# Redesigning a minibinder for a DUF4773 domain-containing protein

The target, a DUF4773 domain-containing protein from Onchocercidae: MDVTMVVENGSLSDDIDNDTMNATNCQCIRKNCACCMMLNIPKISLNGYACVNITYISEDIGLRLSFSVNGYVYISREISLRNPPPYCLSLPFLKEYAAICIHLRDLKFRKTNIDGCLELDAELYHVHVATVHLGCFSIPI

The starting binder, 74 residues long: NDEEERLARLNRSTNQILLARAVRRLIRKARRRGRDTGKLDRILAQLSSGKPLSPEQMQAVGQAAFEMFQRLQQ

Predicted complex (target, then binder):
Amino acid sequence: MDVTMVVENGSLSDDIDNDTMNATNCQCIRKNCACCMMLNIPKISLNGYACVNITYISEDIGLRLSFSVNGYVYISREISLRNPPPYCLSLPFLKEYAAICIHLRDLKFRKTNIDGCLELDAELYHVHVATVHLGCFSIPI
Amino acid sequence: NDEEERLARLNRSTNQILLARAVRRLIRKARRRGRDTGKLDRILAQLSSGKPLSPEQMQAVGQAAFEMFQRLQQ
């Protein structure tokens, strides 16, 4: 679902460009990457500092993903073929019938790195209402 | 479980680095618009010293961010 922006006066596009140029939502330290964003999605009552953390554990275990809002971790789990993403959560502060789903996009296993991109999809009554691109990571292996 | 605790601590540290970066951006925007930054400056100092924010401080950061982005999320 596209978010249609109503631009009052033509000068507002410069402000939009400044806001969208928040350059780095992701940071990696060794084998641990985080992508975080201050979110406000009123349709589902999601507001806070949301983070997805991706860690490379080992060749045998693979990746671990966690999701937090305002420092409180709501999910932490291994990514596996038996239980692959997306992971959808009905958080206690969300509107009834709302969910936030964590997607891992464009996952590529390279010789020395694992690359991927993190996306949050908001749902209300099982209907998609918003998409938030958190950012992309490159984890050394 | 020591490994899980170590990972949780590393995740919190990394998230805090990103939060400090976001607060710096909010301070720059507020200064360009002539707004007082005293509260955000103190929050940035606390994050830079490695101390986590209280729930009240986190709410203040969120409020500042959303005031600057509200016209984009209609």
């Amino acid at each position: 679902m596209d978010v249609t922006m109503v631009v009052e006066n033509g000068s507002l596009s410069d402000d939009i460009d400044n806001d969208t140029m928040n350059a780095t939502n992701c940071q990696c330290i060794r084998k641990n990457c985080a992508c975080c964003m201050m979110l406000n999605i009123p349709k589902i009552s999601l507001n806070g500092y949301a983070c997805v953390n991706i860690t490379y554990i080992s060749e045998d275990i693979g990746l671990r993903l966690s999701f937090s809002v305002n420092g409180y971790v709501y999910i932490s789990r291994e990514i596996s073929l038996r239980n692959p993403p997306p992971y959808c959560l009905s958080l206690p502060f969300l509107k009834e019938y709302a969910a936030i789903c964590i997607h891992l996009r464009d996952l590529k296993f390279r010789k020395t790195n694992i690359d991927g991109c993190l996306e949050l999809d908001a749902e209300l009554y099982h209907v998609h209402v918003a998409t938030v691109h958190l950012g992309c990571f490159s984890i050394p292996i | 479980n020591d490994e899980e605790e170590r990972l949780a601590r590393l995740n919190r540290s990394t998230n805090q680095i990103l939060l400090a970066r976001a607060v710096r951006r909010l301070i720059r925007k507020a200064r360009r618009r002539g707004r007082d930054t005293g509260k955000l400056d103190r929050i940035l100092a606390q994050l830079s010293s490695g101390k986590p924010l209280s729930p009240e401080q986190m709410q203040a950061v969120g409020q500042a961010a959303f005031e600057m982005f509200q016209r984009l999320q209609q």

The site is mostly strands. Binder helix 1 runs along target Q27, N32, A34, C36, Y49 and N53, while helix 3 meets target M38, N40 and N70. All structures and binding outcomes here are computed, not measured in a laboratory. Each design is compared with the working design, the best so far.

1. Does N15Y+L72I+Q74M gain or lose predicted affinity? It loses a great deal. N15 hydrogen-bonds to target N53 and Y49; tyrosine gives up both bonds and reaches the backbone of target G71 as the pose shifts. Positions 72 and 74 make no steady target contact, so the bulky ring is the likeliest cause.

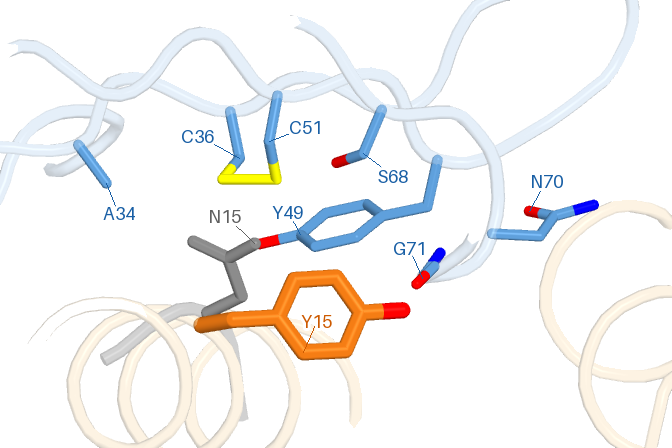
N15Y near target Y49, C51 and G71, with the old side chain gray, the new one orange and target residues blue. Only one of the repeated predictions is pictured each time, with dashes for its possible hydrogen bonds; the text follows the consensus of the predictions, so the two can differ.

2. If we introduce V61A, should we expect the binder to improve? Yes, improvement is expected. V61 rests against target M38, whereas alanine makes no steady contact. The binder repositions, bringing F69 onto target M38 and F66 onto target G48, so the smaller residue may let helix 3 settle better. This becomes the working design.

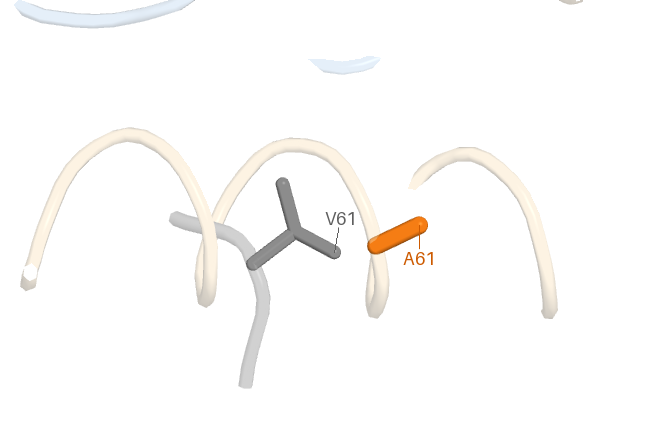
V61A, with the old binder laid onto the new pose and no target residue close enough to draw.

3. Following N15S+L19I+F69L, how does the binder compare? It is predicted to bind far worse. S15 keeps the hydrogen bond to target N53, but I19 loses the backbone bond to target Y49, and L69 leaves target M38 for M5 and L12. The pose shifts, and no single replacement can be blamed.

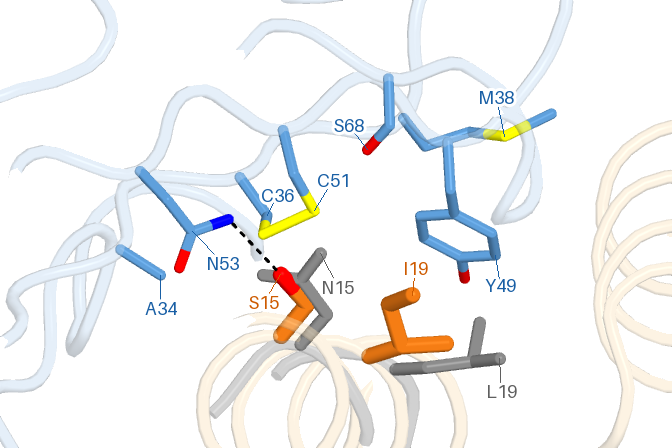
N15S and L19I near target Y49, C51 and N53.

4. If you try L18P, what outcome would you anticipate? A decline in predicted binding. L18 covers target N25, C26, Q27, A34 and C36, with a backbone hydrogen bond to target Y49. Proline retains only the Q27 and C36 contacts and, lacking an amide hydrogen, may also strain helix 1.

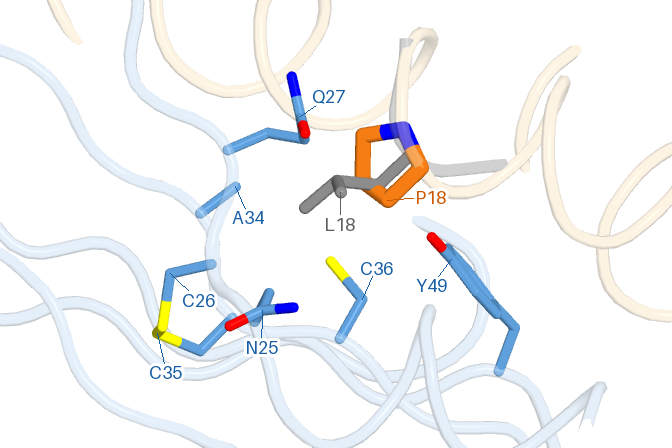
L18P near target Q27, A34 and C36.

5. Does L19M+R21P+Q59L compromise binding? Yes, according to the prediction. M19 preserves the contacts with target Y49, and position 59 moves from target G71 to N70. P21 loses arginine's hydrogen bond to target Q27 and puts proline inside a helix, making it the main suspect.

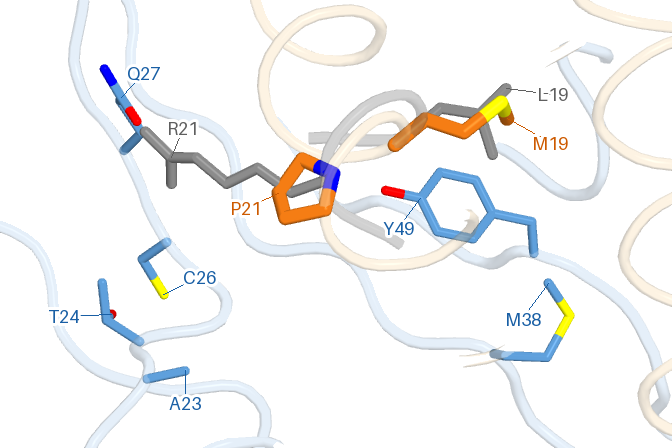
L19M and R21P near target Q27 and Y49.

6. Does L18A gain or lose affinity? It is predicted to lose affinity. Alanine keeps the backbone bond to target Y49, but of leucine's packing partners only target C36 remains. Since alanine suits helices, lost packing is the likelier explanation.

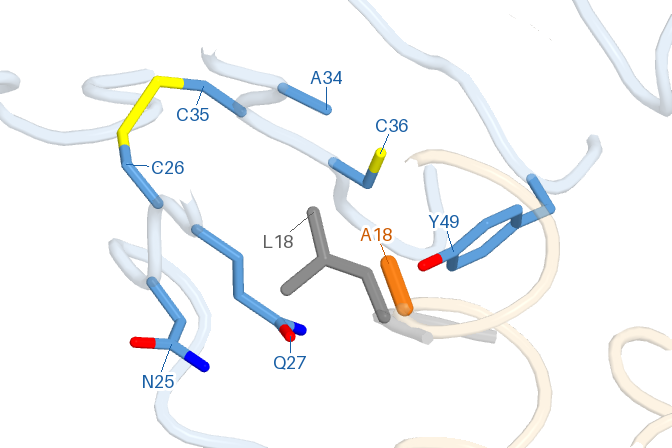
L18A near target A34, C36 and Y49.

7. Should we expect L10K+N11Y+T14Y to improve the binder? No, expect a decline. K10 gains a hydrogen bond to target N32, but the tyrosines lose those that N11 makes to target N32 and S66 and T14 makes to N32. Y11 bonds to target T55 instead, and the pose shifts. The rings may be too large for this polar patch.

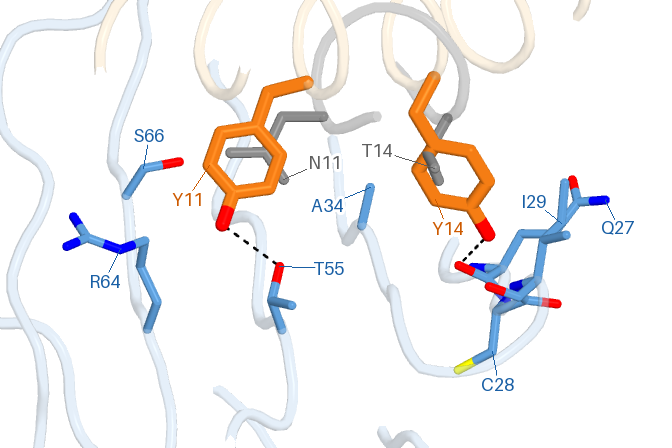
N11Y and T14Y near target I29, T55 and S66.

8. How does the binder compare after Q73L? It is predicted to bind comparably. Q73 has no steady target contact, while leucine touches target L12 and N40. Elsewhere, the salt bridge from binder R32 to target D15 disappears. The added packing brings no net benefit, and the replacement is not kept.

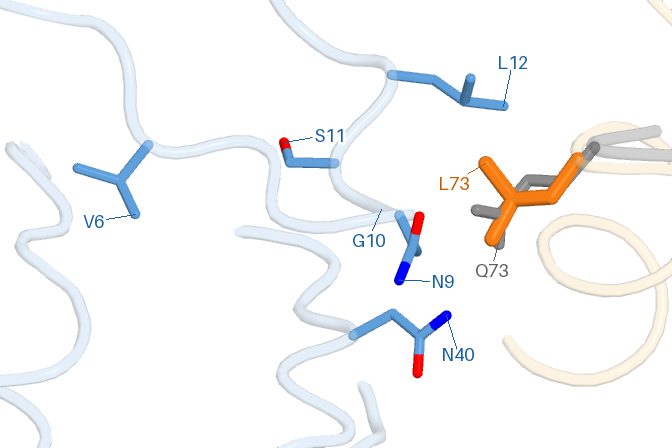
Q73L near target L12 and N40.

9. What would you anticipate from F69L alone? Weaker predicted binding. Phenylalanine lies against target M38, whereas leucine meets target M5, and binder N11 and L18 lose hydrogen bonds to target S66 and Y49. An aromatic ring, a good partner for methionine, may help hold the binder in place.

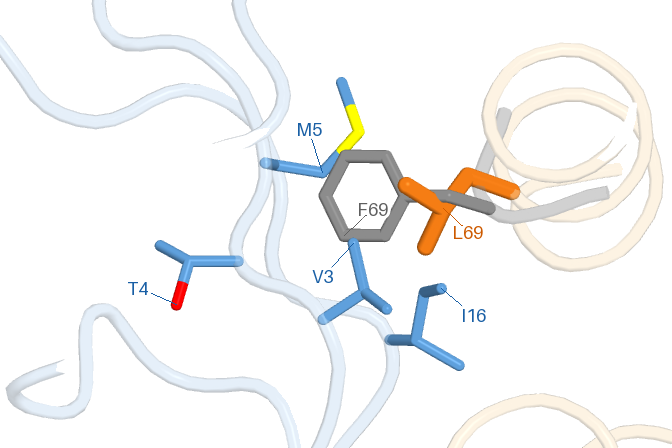
F69L near target M5 and I16, with the old binder laid onto the new pose.

10. Does L18P+R33K+Q73K compromise binding? Yes, severely in the prediction. P18 again packs only against target Q27 and C36, though the backbone bond to target Y49 survives. K33 makes no steady target contact and K73 just grazes target N40, so the contacts do not explain why this fares worse than L18P alone.

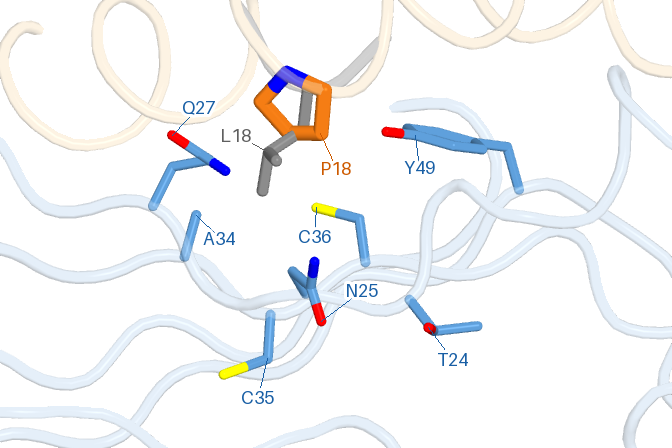
L18P near target Q27, C36 and Y49.

11. Does L18A+R25K+K29M gain or lose affinity? The predicted loss is large. A18 again sheds most of leucine's packing. K25 finds the backbone of target S13, M29 loses lysine's contact with target I16, and the pose shifts. These changes further along helix 1 may compound the cost of alanine.

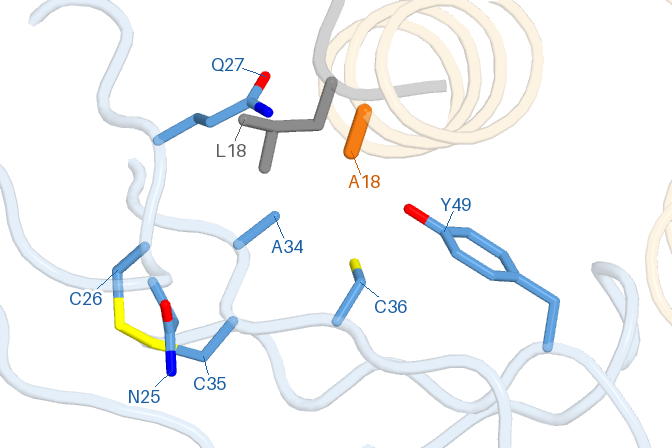
L18A near target C26, A34 and C36.

12. If we introduce R21M+K29I+F69L, should the binder improve? No, a decline is expected. Methionine cannot replace the hydrogen bond from R21 to target Q27, I29 moves from target I16 to T20, and L69 only brushes target M38. F69L is unfavorable by itself, so the effect of the other two is unclear.

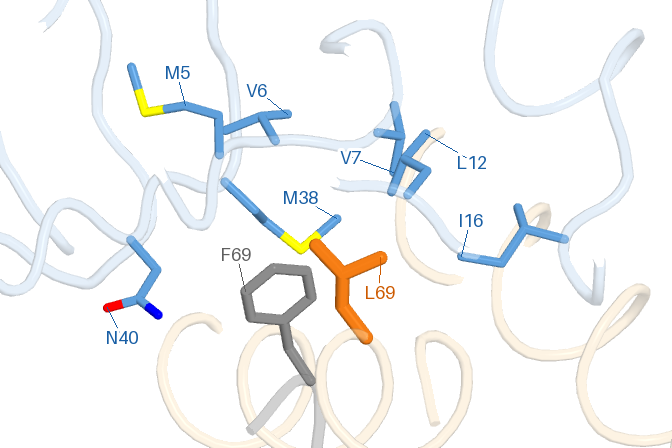
F69L near target L12, I16 and M38.

13. Following L10T+N11Y+T14S, how does the binder compare? It is modelled as binding worse. Position 10 remains marginal, and Y11 again trades hydrogen bonds with target N32 and S66 for one with T55. S14 loses threonine's bond to target N32 and its packing against Q27 and A34. The pose shifts, perhaps because this polar anchor is disrupted.

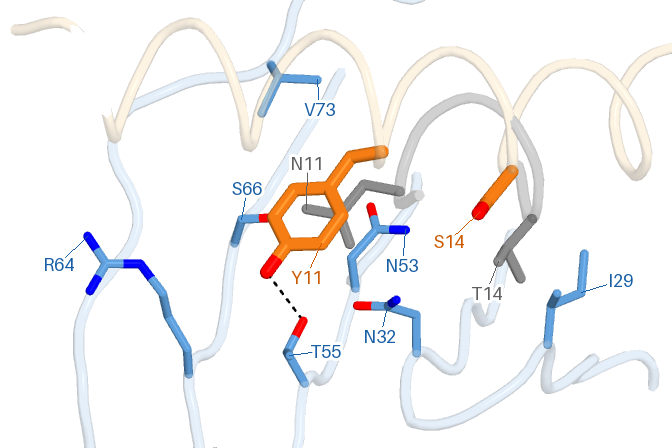
N11Y and T14S near target N32, T55 and S66.

14. If you try L18G+Q59R+Q70M, what would you anticipate? An improvement in predicted binding. G18 retains only the backbone bond to target Y49, R59 leaves target G71 and skims N70, and M70 adds packing against target N40. In a shifted pose, binder T14 gains a backbone bond to target Q27, and binder L10 meets target I29 and N32. Glycine may permit a closer fit that alanine and proline cannot, but none of the three replacements is tested alone. All are carried forward.

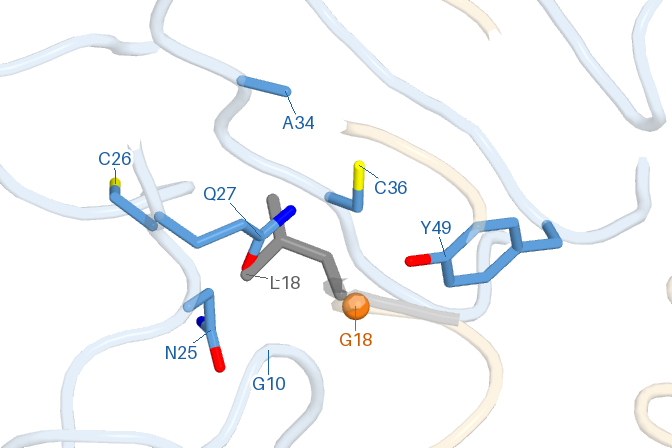
L18G near target Q27, C36 and Y49.

15. Does A22N+G62A+F69Y compromise binding? No, it is predicted to strengthen it. N22 packs against target M38 and A62 against target Y49 and N70, firming up two marginal contacts, while Y69 keeps a ring on M38. Binder M58 also reaches target Y49, and R59 reaches target G71 and Y72. Slightly larger side chains may fill gaps, though the credit cannot be divided. This becomes the working design.

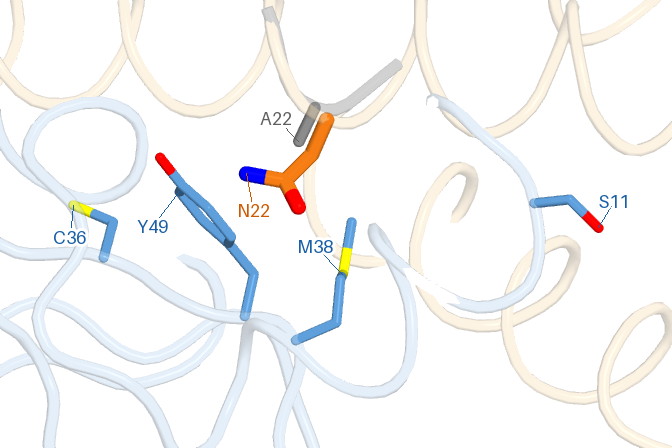
A22N near target M38 and Y49.

16. Does N11R+T14R+Q63S gain or lose affinity? It loses heavily in the prediction, which finds no reliable pose, so the new contacts are unknown. In the working design, N11 and T14 both hydrogen-bond to target N32, while Q63 hardly reaches target N70. Two long, charged arginines probably cannot fit where those compact residues sit.

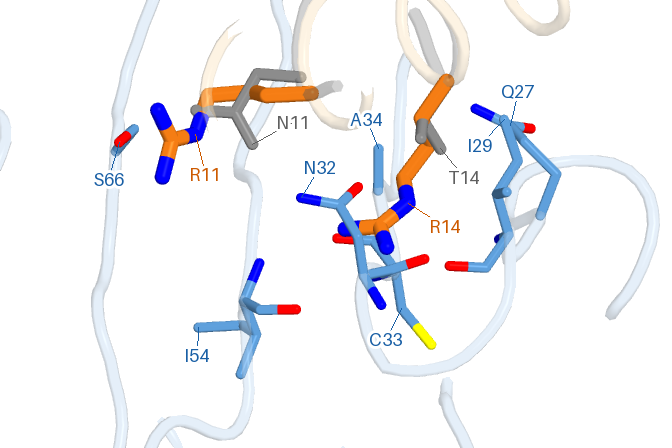
T14R and N11R near target Q27, N32 and S66, with the variant laid onto the earlier design's pose.

17. Should we expect N22K+R59Q+F66L to improve the binder? No, expect a steep decline. K22 gains a hydrogen bond to target N25, but Q59 leaves target G71 and Y72 for N70. F66 spans target M38, L39, N47 and G48, whereas leucine reaches only target N40. The pose shifts and binder T14 loses its bond to target N32. Losing the ring is a plausible, unisolated cause.

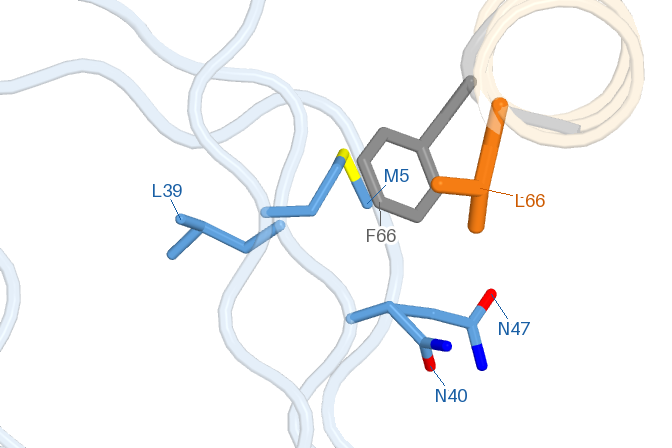
F66L near target L39, N40 and N47, with the old binder laid onto the new pose.

The best overall is design 15, which carries L18G+A22N+Q59R+V61A+G62A+F69Y+Q70M and is predicted to bind far better than the start, with a confidently modelled interface.

Its sequence: NDEEERLARLNRSTNQIGLARNVRRLIRKARRRGRDTGKLDRILAQLSSGKPLSPEQMRAAAQAAFEMYMRLQQ

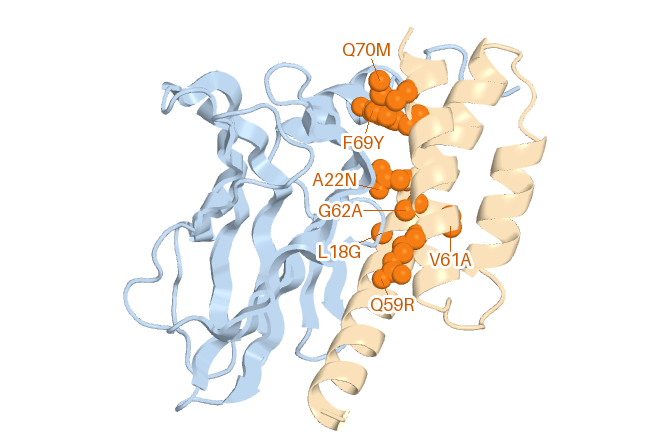
The final complex, with the target pale blue, the binder pale orange and side chains that differ from the start as orange spheres.

What does this target want from a binder? On helix 1, the predictions favor compact polar residues, N11, T14 and N15, that hydrogen-bond to target N32, S66 and N53, supported by L19 on target Y49 and R21 on target Q27. On helix 3, they favor aromatic rings at 66 and 69 against target M38, and alanine at 61 and 62. Binder N22, R59 and M70 add contacts, although each arrives with other replacements.

The predictions disfavor designs with bulky residues at 11, 14 or 15, proline within helix 1, or leucine in place of either ring. Position 18 appears to depend on context: leucine beats alanine and proline, while glycine is favored in the company of R59 and M70, with the binder in a shifted pose.